User: The target is the Regulator of ribonuclease activity B domain-containing protein from Rathayibacter.

Target sequence: MSEQSTAPDTSAVGTPAPGTPVSSAPVSSTPASSRPSALEAQRERAAQQLEVRLRYGDQVCELREVDHFAVFSSRSRARRAGRALVASGFEIAISRLRLRLVLVASHHAAVDEEATTAFLRQVIDAVEREGGRYDGWRAEIVPAH

Starting minibinder sequence: RRRRRRRPFPLPSNATPREQFEAMIDYLRERGELSPEEEAELRAKFAALMERGSGALIAQFLYLLYLYIN

All structures and outcomes discussed here are computed predictions, not experimental measurements.

What consequence does changing the binder's Thr16 to Ala have for binding?

Expert: The starting design has no reliably modelled position on the target, so this loop threonine has no contacts to assign. Predicted binding becomes stronger, and the variant becomes the reference on which the next trial builds. Ala16 only grazes target Glu140, which does little to explain the gain.

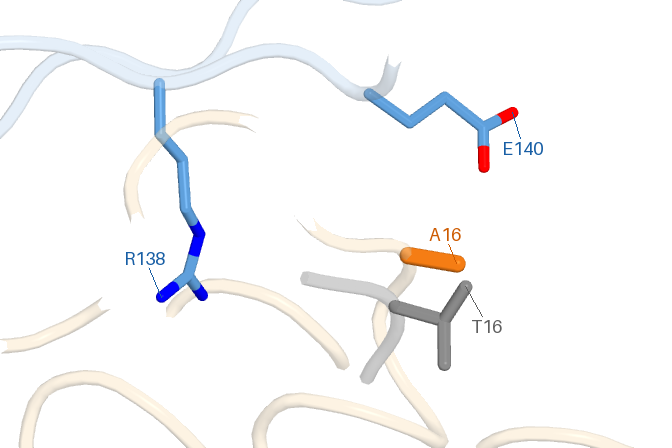
Thr16 to Ala near target Arg138 and Glu140, with the old side chain gray, the new one orange and target residues blue. Each close-up shows one of several predicted models, with close polar atoms joined by dashes; a bond that most other predictions lack is treated as absent in the text.

User: What happens to binding in the Asn14 to Met variant?

Expert: Loop residue Asn14 hydrogen-bonds to target Gln49 and meets target Ile141 through packing and a backbone hydrogen bond. Predicted binding goes up greatly, making this the reference. Met14 keeps the backbone bond and lies against target Gln49, Val52, Arg53 and Ile141. Covering this patch with a long nonpolar side chain probably outweighs the lost bond to Gln49.

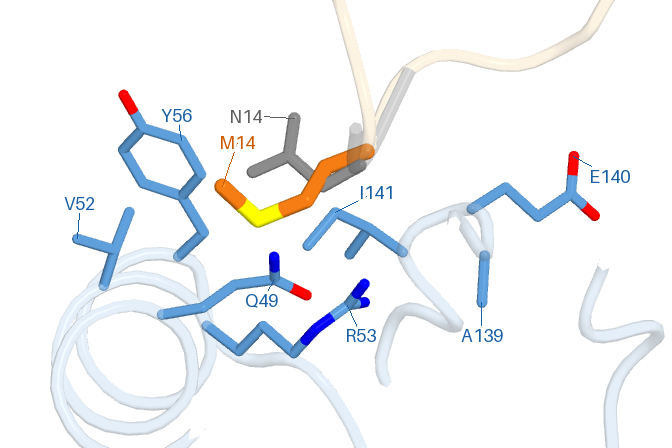
Asn14 to Met beside target Gln49, Val52, Arg53 and Ile141.

User: If you tried Met14 to Asn, Gly55 to Pro, Ala56 to Gly and Gln60 to Phe together, what would you anticipate?

Expert: Met14 covers that patch. In the binder's third helix, Gly55 skims the target, Ala56 rests on target Glu91, and Gln60 contacts target Ala93, Ser95 and Val104. A large decline is predicted, so the reference stays. No dependable complex emerges. Undoing Met14 plausibly contributes, but the other substitutions may too.

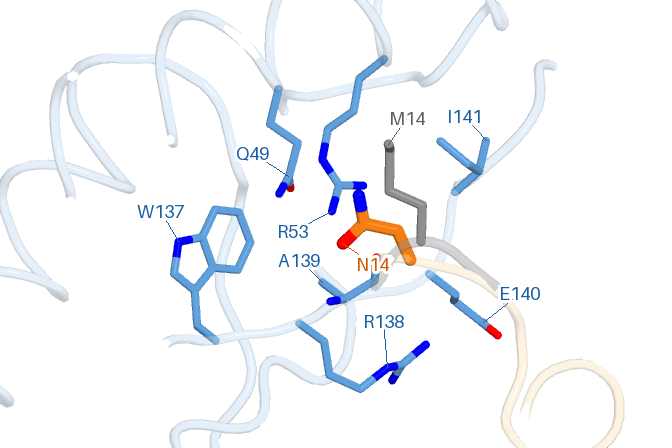
Met14 to Asn near target Gln49, Arg53 and Ile141, with the variant overlaid on the earlier design's pose.

User: What consequence does Gln60 to Asn have on its own?

Expert: Gln60 sits against target Ala93 and Val104 and hydrogen-bonds to Ser95. Modelled binding becomes weaker, and the substitution is dropped. Asn60 keeps the same partners, so the contacts leave the loss unexplained, though a shorter side chain may fit less snugly.

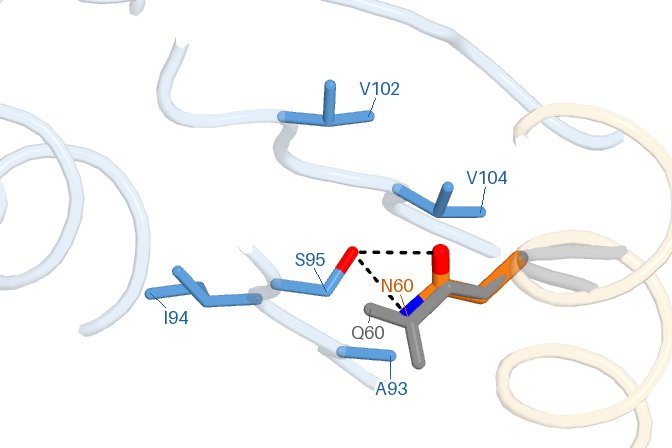
Gln60 to Asn beside target Ala93, Ser95 and Val104.

User: What happens with Arg2 to Tyr, Ala59 to Gln, Tyr63 to Trp and Leu64 to Val?

Expert: Arg2 has no lasting target contact. Ala59 meets target Asp67, Tyr63 lies against target Phe69 and Val102 while hydrogen-bonding to Asp135, and Leu64 touches target Leu97 and Val102. Predicted binding drops sharply, so the reference stands. The binder can no longer be placed reliably. Extra bulk at 59 and 63 may crowd the interface, although neither is tested alone here.

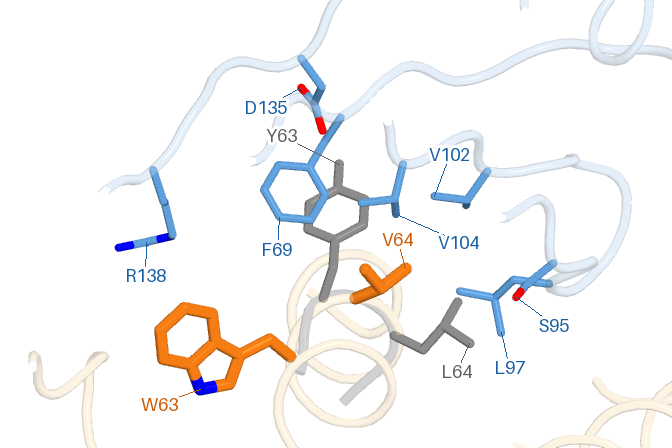
Tyr63 to Trp and Leu64 to Val near target Phe69, Leu97, Val102 and Asp135.

User: What would you anticipate from Arg2 to Asn, Ser13 to Glu, Met14 to Ser and Leu64 to Phe?

Expert: Ser13 touches target Arg138 and shares a backbone hydrogen bond with target Ala139; the other three sit as described. I would expect a steep decline, leaving the reference unchanged. The complex again becomes uncertain. Losing Met14's packing is one plausible cause among several.

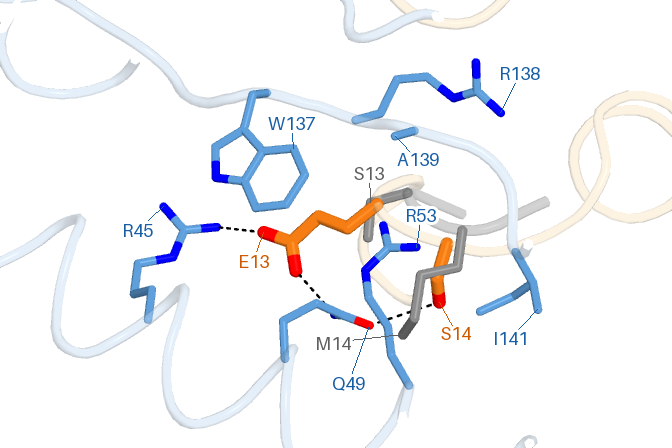
Ser13 to Glu and Met14 to Ser near target Gln49, Arg138, Ala139 and Ile141.

User: What consequence do Pro10 to Asp and Gln60 to Met have?

Expert: Pro10 is a loop residue without a consistent target partner, while Gln60 bonds to target Ser95. Computed binding becomes stronger, and both substitutions enter the reference. Asp10 also lacks a partner, whereas Met60 spreads across target strand residues Ala93, Ile94, Ser95, Val102, Leu103 and Val104. The bond to Ser95 and binder Ser13's backbone bond disappear. Methionine seems suited to this largely nonpolar surface, but its effect cannot be separated from Asp10's.

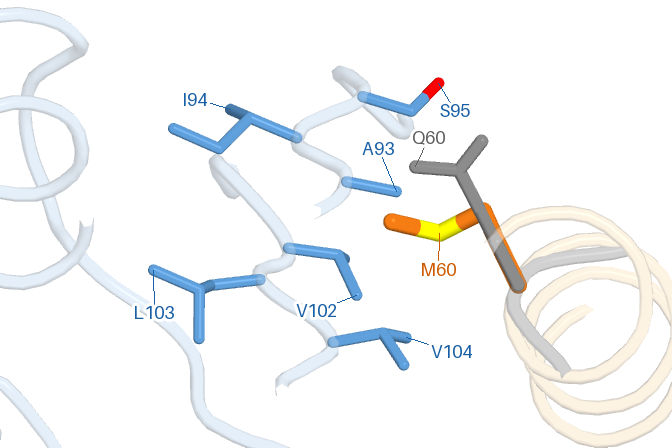
Gln60 to Met beside target Ala93, Ile94, Ser95, Val102, Leu103 and Val104.

User: What happens with Gly55 to Pro, Ala56 to Pro, Leu64 to Lys and Leu67 to Gln?

Expert: Gly55 brushes target Glu65, Asp67, Glu91 and Ser106, Ala56 rests on Glu91, and both leucines touch target Leu97. Predicted binding goes up, and all four are carried forward.

Pro55 meets target Glu65, and Pro56 nestles against target Glu91, Ile92, Ala93, Val104 and Ser106. Lys64 hydrogen-bonds to target Ser95 and the Arg96 backbone, and both it and Gln67 still touch Leu97. Binder Ser54 loses a hydrogen bond to Glu91, and Met60 loses target Leu103. The broader packing at 56 and new bonds at 64 could explain the gain, though neither is isolated.

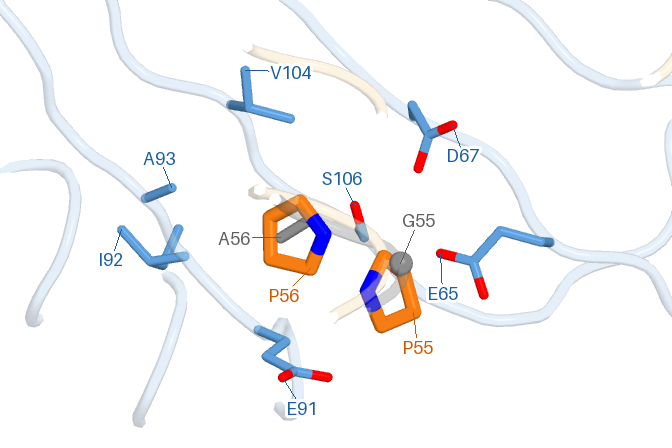
Ala56 to Pro and Gly55 to Pro near target Glu65, Glu91, Ala93 and Ser106.

User: If you tried Ser54 to Asp, what would you anticipate?

Expert: Ser54, in the loop before the third helix, now only grazes target Glu91. Essentially no change is predicted, and the reference keeps serine. Asp54 puts a negative charge near Glu91, but an adaptable loop may soften the repulsion.

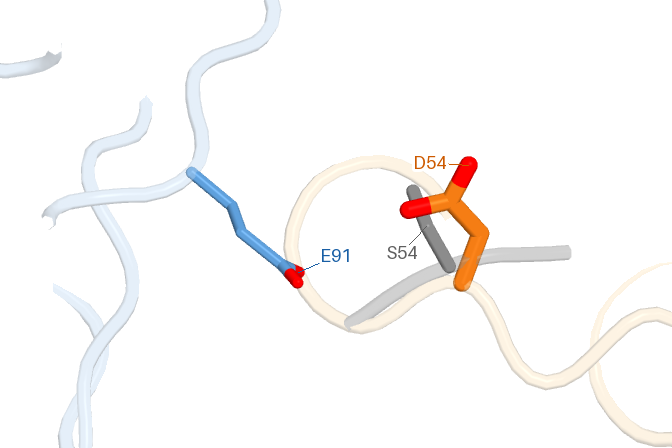
Ser54 to Asp beside target Glu91.

User: What consequence does Gln67 to Arg have?

Expert: Binder Gln67 leans on target Leu97. Predicted binding is about the same, so glutamine stays. Arg67 makes the same contact, presumably because both side chains offer a hydrocarbon stem.

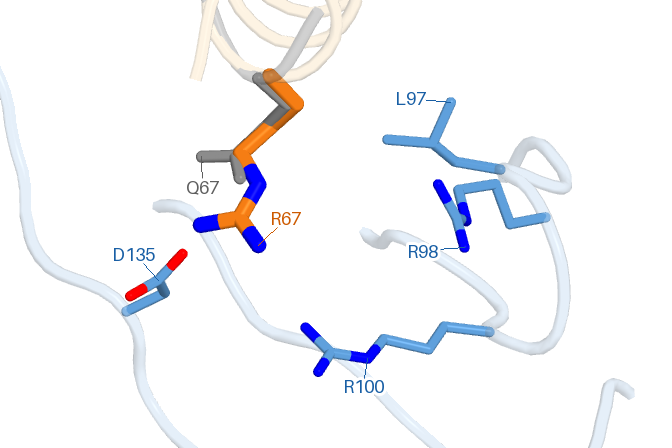
Gln67 to Arg near target Leu97, Arg98 and Arg100.

User: What happens in the Leu57 to Phe variant?

Expert: Leu57, in the third helix, just reaches target Ala93. Binding is expected to stay put, and the reference does too. Phe57 makes fuller contact with Ala93, apparently adding too little to matter.

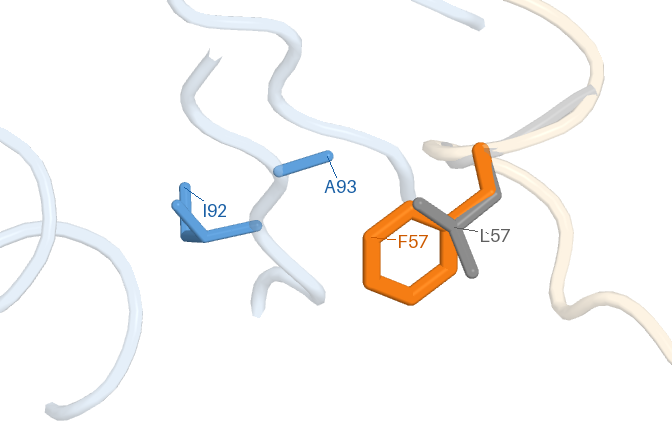
Leu57 to Phe beside target Ile92 and Ala93.

User: What would you anticipate from Phe9 to Trp with Tyr63 to His?

Expert: Loop residue Phe9 has no regular target contact, while Tyr63 rests on target Phe69 and Val102 and bonds to Asp135. A large decline is predicted, and neither is kept. The binder sits differently, with His63 against target Phe69, Gly136 and Trp137 and bonded to the Asp135 backbone. Trp9 gains no partner. Tyrosine's longer reach may help set the original arrangement, though an indirect effect of Trp9 remains possible.

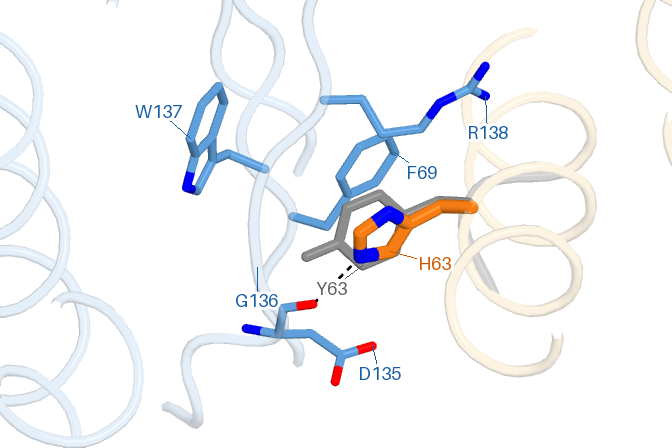
Tyr63 to His near target Phe69, Asp135 and Trp137, with the old binder overlaid on the new pose.

User: What consequence do Leu11 to Val and Tyr66 to Leu have?

Expert: Leu11 in the loop and Tyr66 in the third helix both skim target Arg138. Modelled binding is essentially unchanged, so the reference holds. The replacements touch Arg138 just as lightly, suggesting peripheral positions. Binder Gln67 gains a backbone hydrogen bond to target Arg98 without evident benefit.

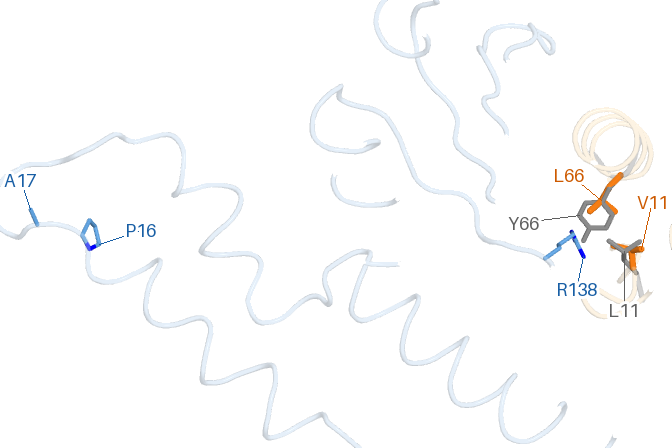
Leu11 to Val and Tyr66 to Leu near target Pro16, Ala17 and Arg138.

User: What happens in the Gln67 to Met variant?

Expert: In the reference, Gln67 lies against target Leu97. Predicted binding stays level, and the substitution is not adopted. Met67 keeps that contact and adds a backbone hydrogen bond to target Arg98. This position appears to accept long side chains of quite different polarity.

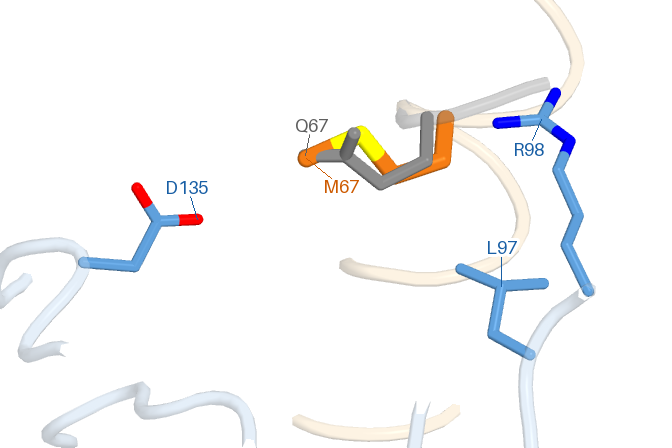
Gln67 to Met beside target Leu97 and Arg98.

User: If you tried Ala59 to Glu, what would you anticipate?

Expert: Ala59 fits against target Asp67 and Phe69. I would expect a severe decline, so alanine remains. Glu59 keeps both contacts and forms a salt bridge with target Arg138, while binder Tyr63 gains contact with target Leu97. However, the new carboxylate lies close to Asp67, and repulsion in that confined spot probably outweighs these gains.

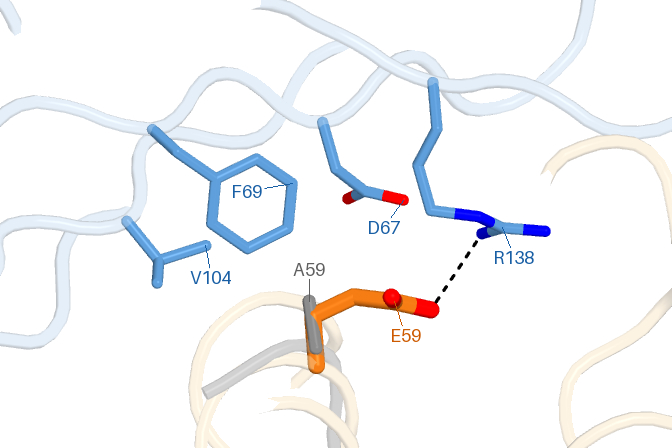
Ala59 to Glu near target Asp67, Phe69 and Arg138.

User: What consequence does Pro55 to Ala have?

Expert: Pro55 touches target Glu65. There is practically no predicted effect, and the reference retains proline. Ala55 preserves the contact, suggesting that the ring is dispensable here.

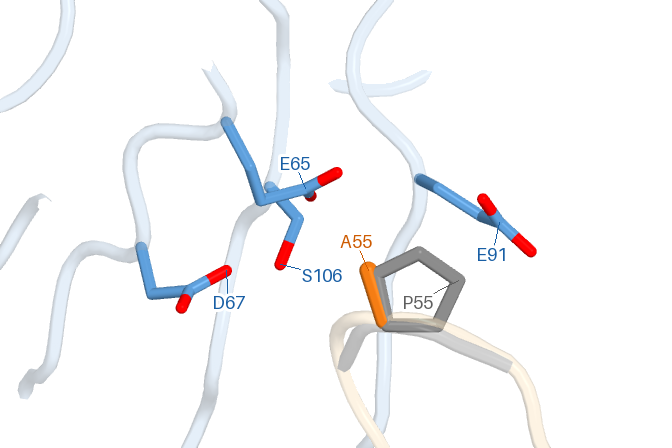
Pro55 to Ala near target Glu65, Asp67, Glu91 and Ser106.

User: What happens in the Pro56 to Asp variant?

Expert: Pro56 sits among target Glu91, Ile92, Ala93, Val104 and Ser106. Computed binding falls steeply, so proline stays. Asp56 retains only Ala93. The likely costs are lost packing and a negative charge on a partly nonpolar patch beside Glu91.

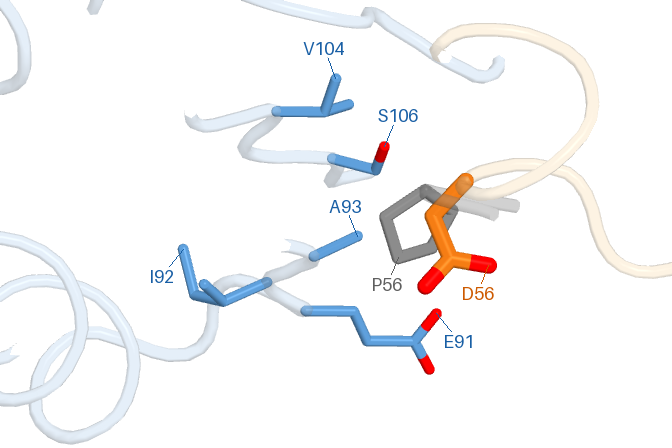
Pro56 to Asp beside target Glu91, Ile92, Ala93, Val104 and Ser106.

User: What would you anticipate from Met60 to Tyr?

Expert: Met60 covers target Ala93, Ile94, Ser95, Val102 and Val104. A large decline is predicted, and methionine is retained. The binder shifts, with Tyr60 contacting target Phe69, Leu97 and Val102 and hydrogen-bonding to Asp135, much as binder Tyr63 does in the reference. The rigid ring probably cannot fit where flexible methionine does.

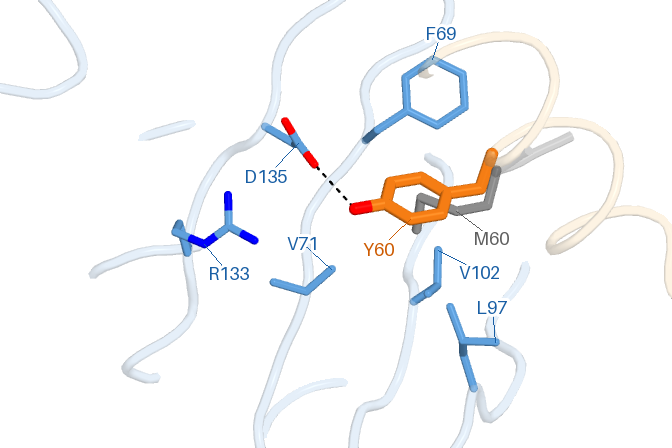
Met60 to Tyr near target Phe69, Leu97, Val102 and Asp135, with the old binder overlaid on the new pose.

User: Which design is best overall, and what does this target want from a binder?

Expert: The best carries Pro10 to Asp, Asn14 to Met, Thr16 to Ala, Gly55 to Pro, Ala56 to Pro, Gln60 to Met, Leu64 to Lys and Leu67 to Gln. Its interface is confidently modelled, and its predicted binding is far better than the starting design's.

Final sequence: RRRRRRRPFDLPSMAAPREQFEAMIDYLRERGELSPEEEAELRAKFAALMERGSPPLIAMFLYKLYQYIN

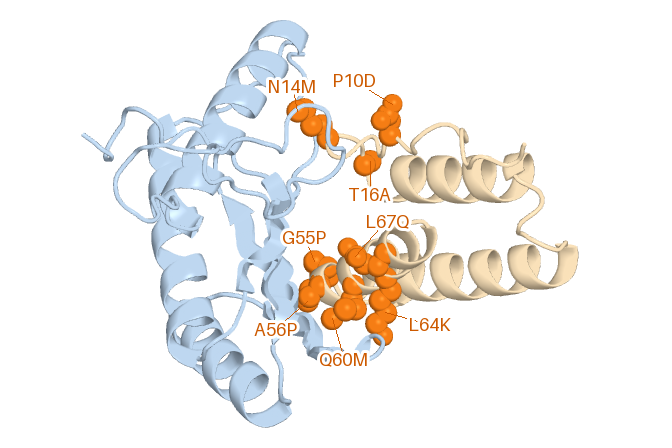
The final complex, with the target pale blue, the binder pale orange and side chains that differ from the start as orange spheres.

The predictions favor a loop anchor together with a helix laid across the target's strands. In the loop, the clearest evidence supports a long nonpolar side chain, Met14, against target Val52 and Ile141. Along the helix, they favor compact Pro56, small uncharged Ala59 and flexible Met60. They also favor Tyr63, combining aromatic packing with a bond to target Asp135, and Lys64, reaching target Ser95 and Arg96, although support for these two comes only from combined substitutions.

Binder positions 11, 54, 55, 57, 66 and 67 appear more tolerant. The predictions argue against acidic side chains at 56 and 59, near target Glu91 and Asp67, and against either a short polar side chain or a bulky aromatic ring at 60.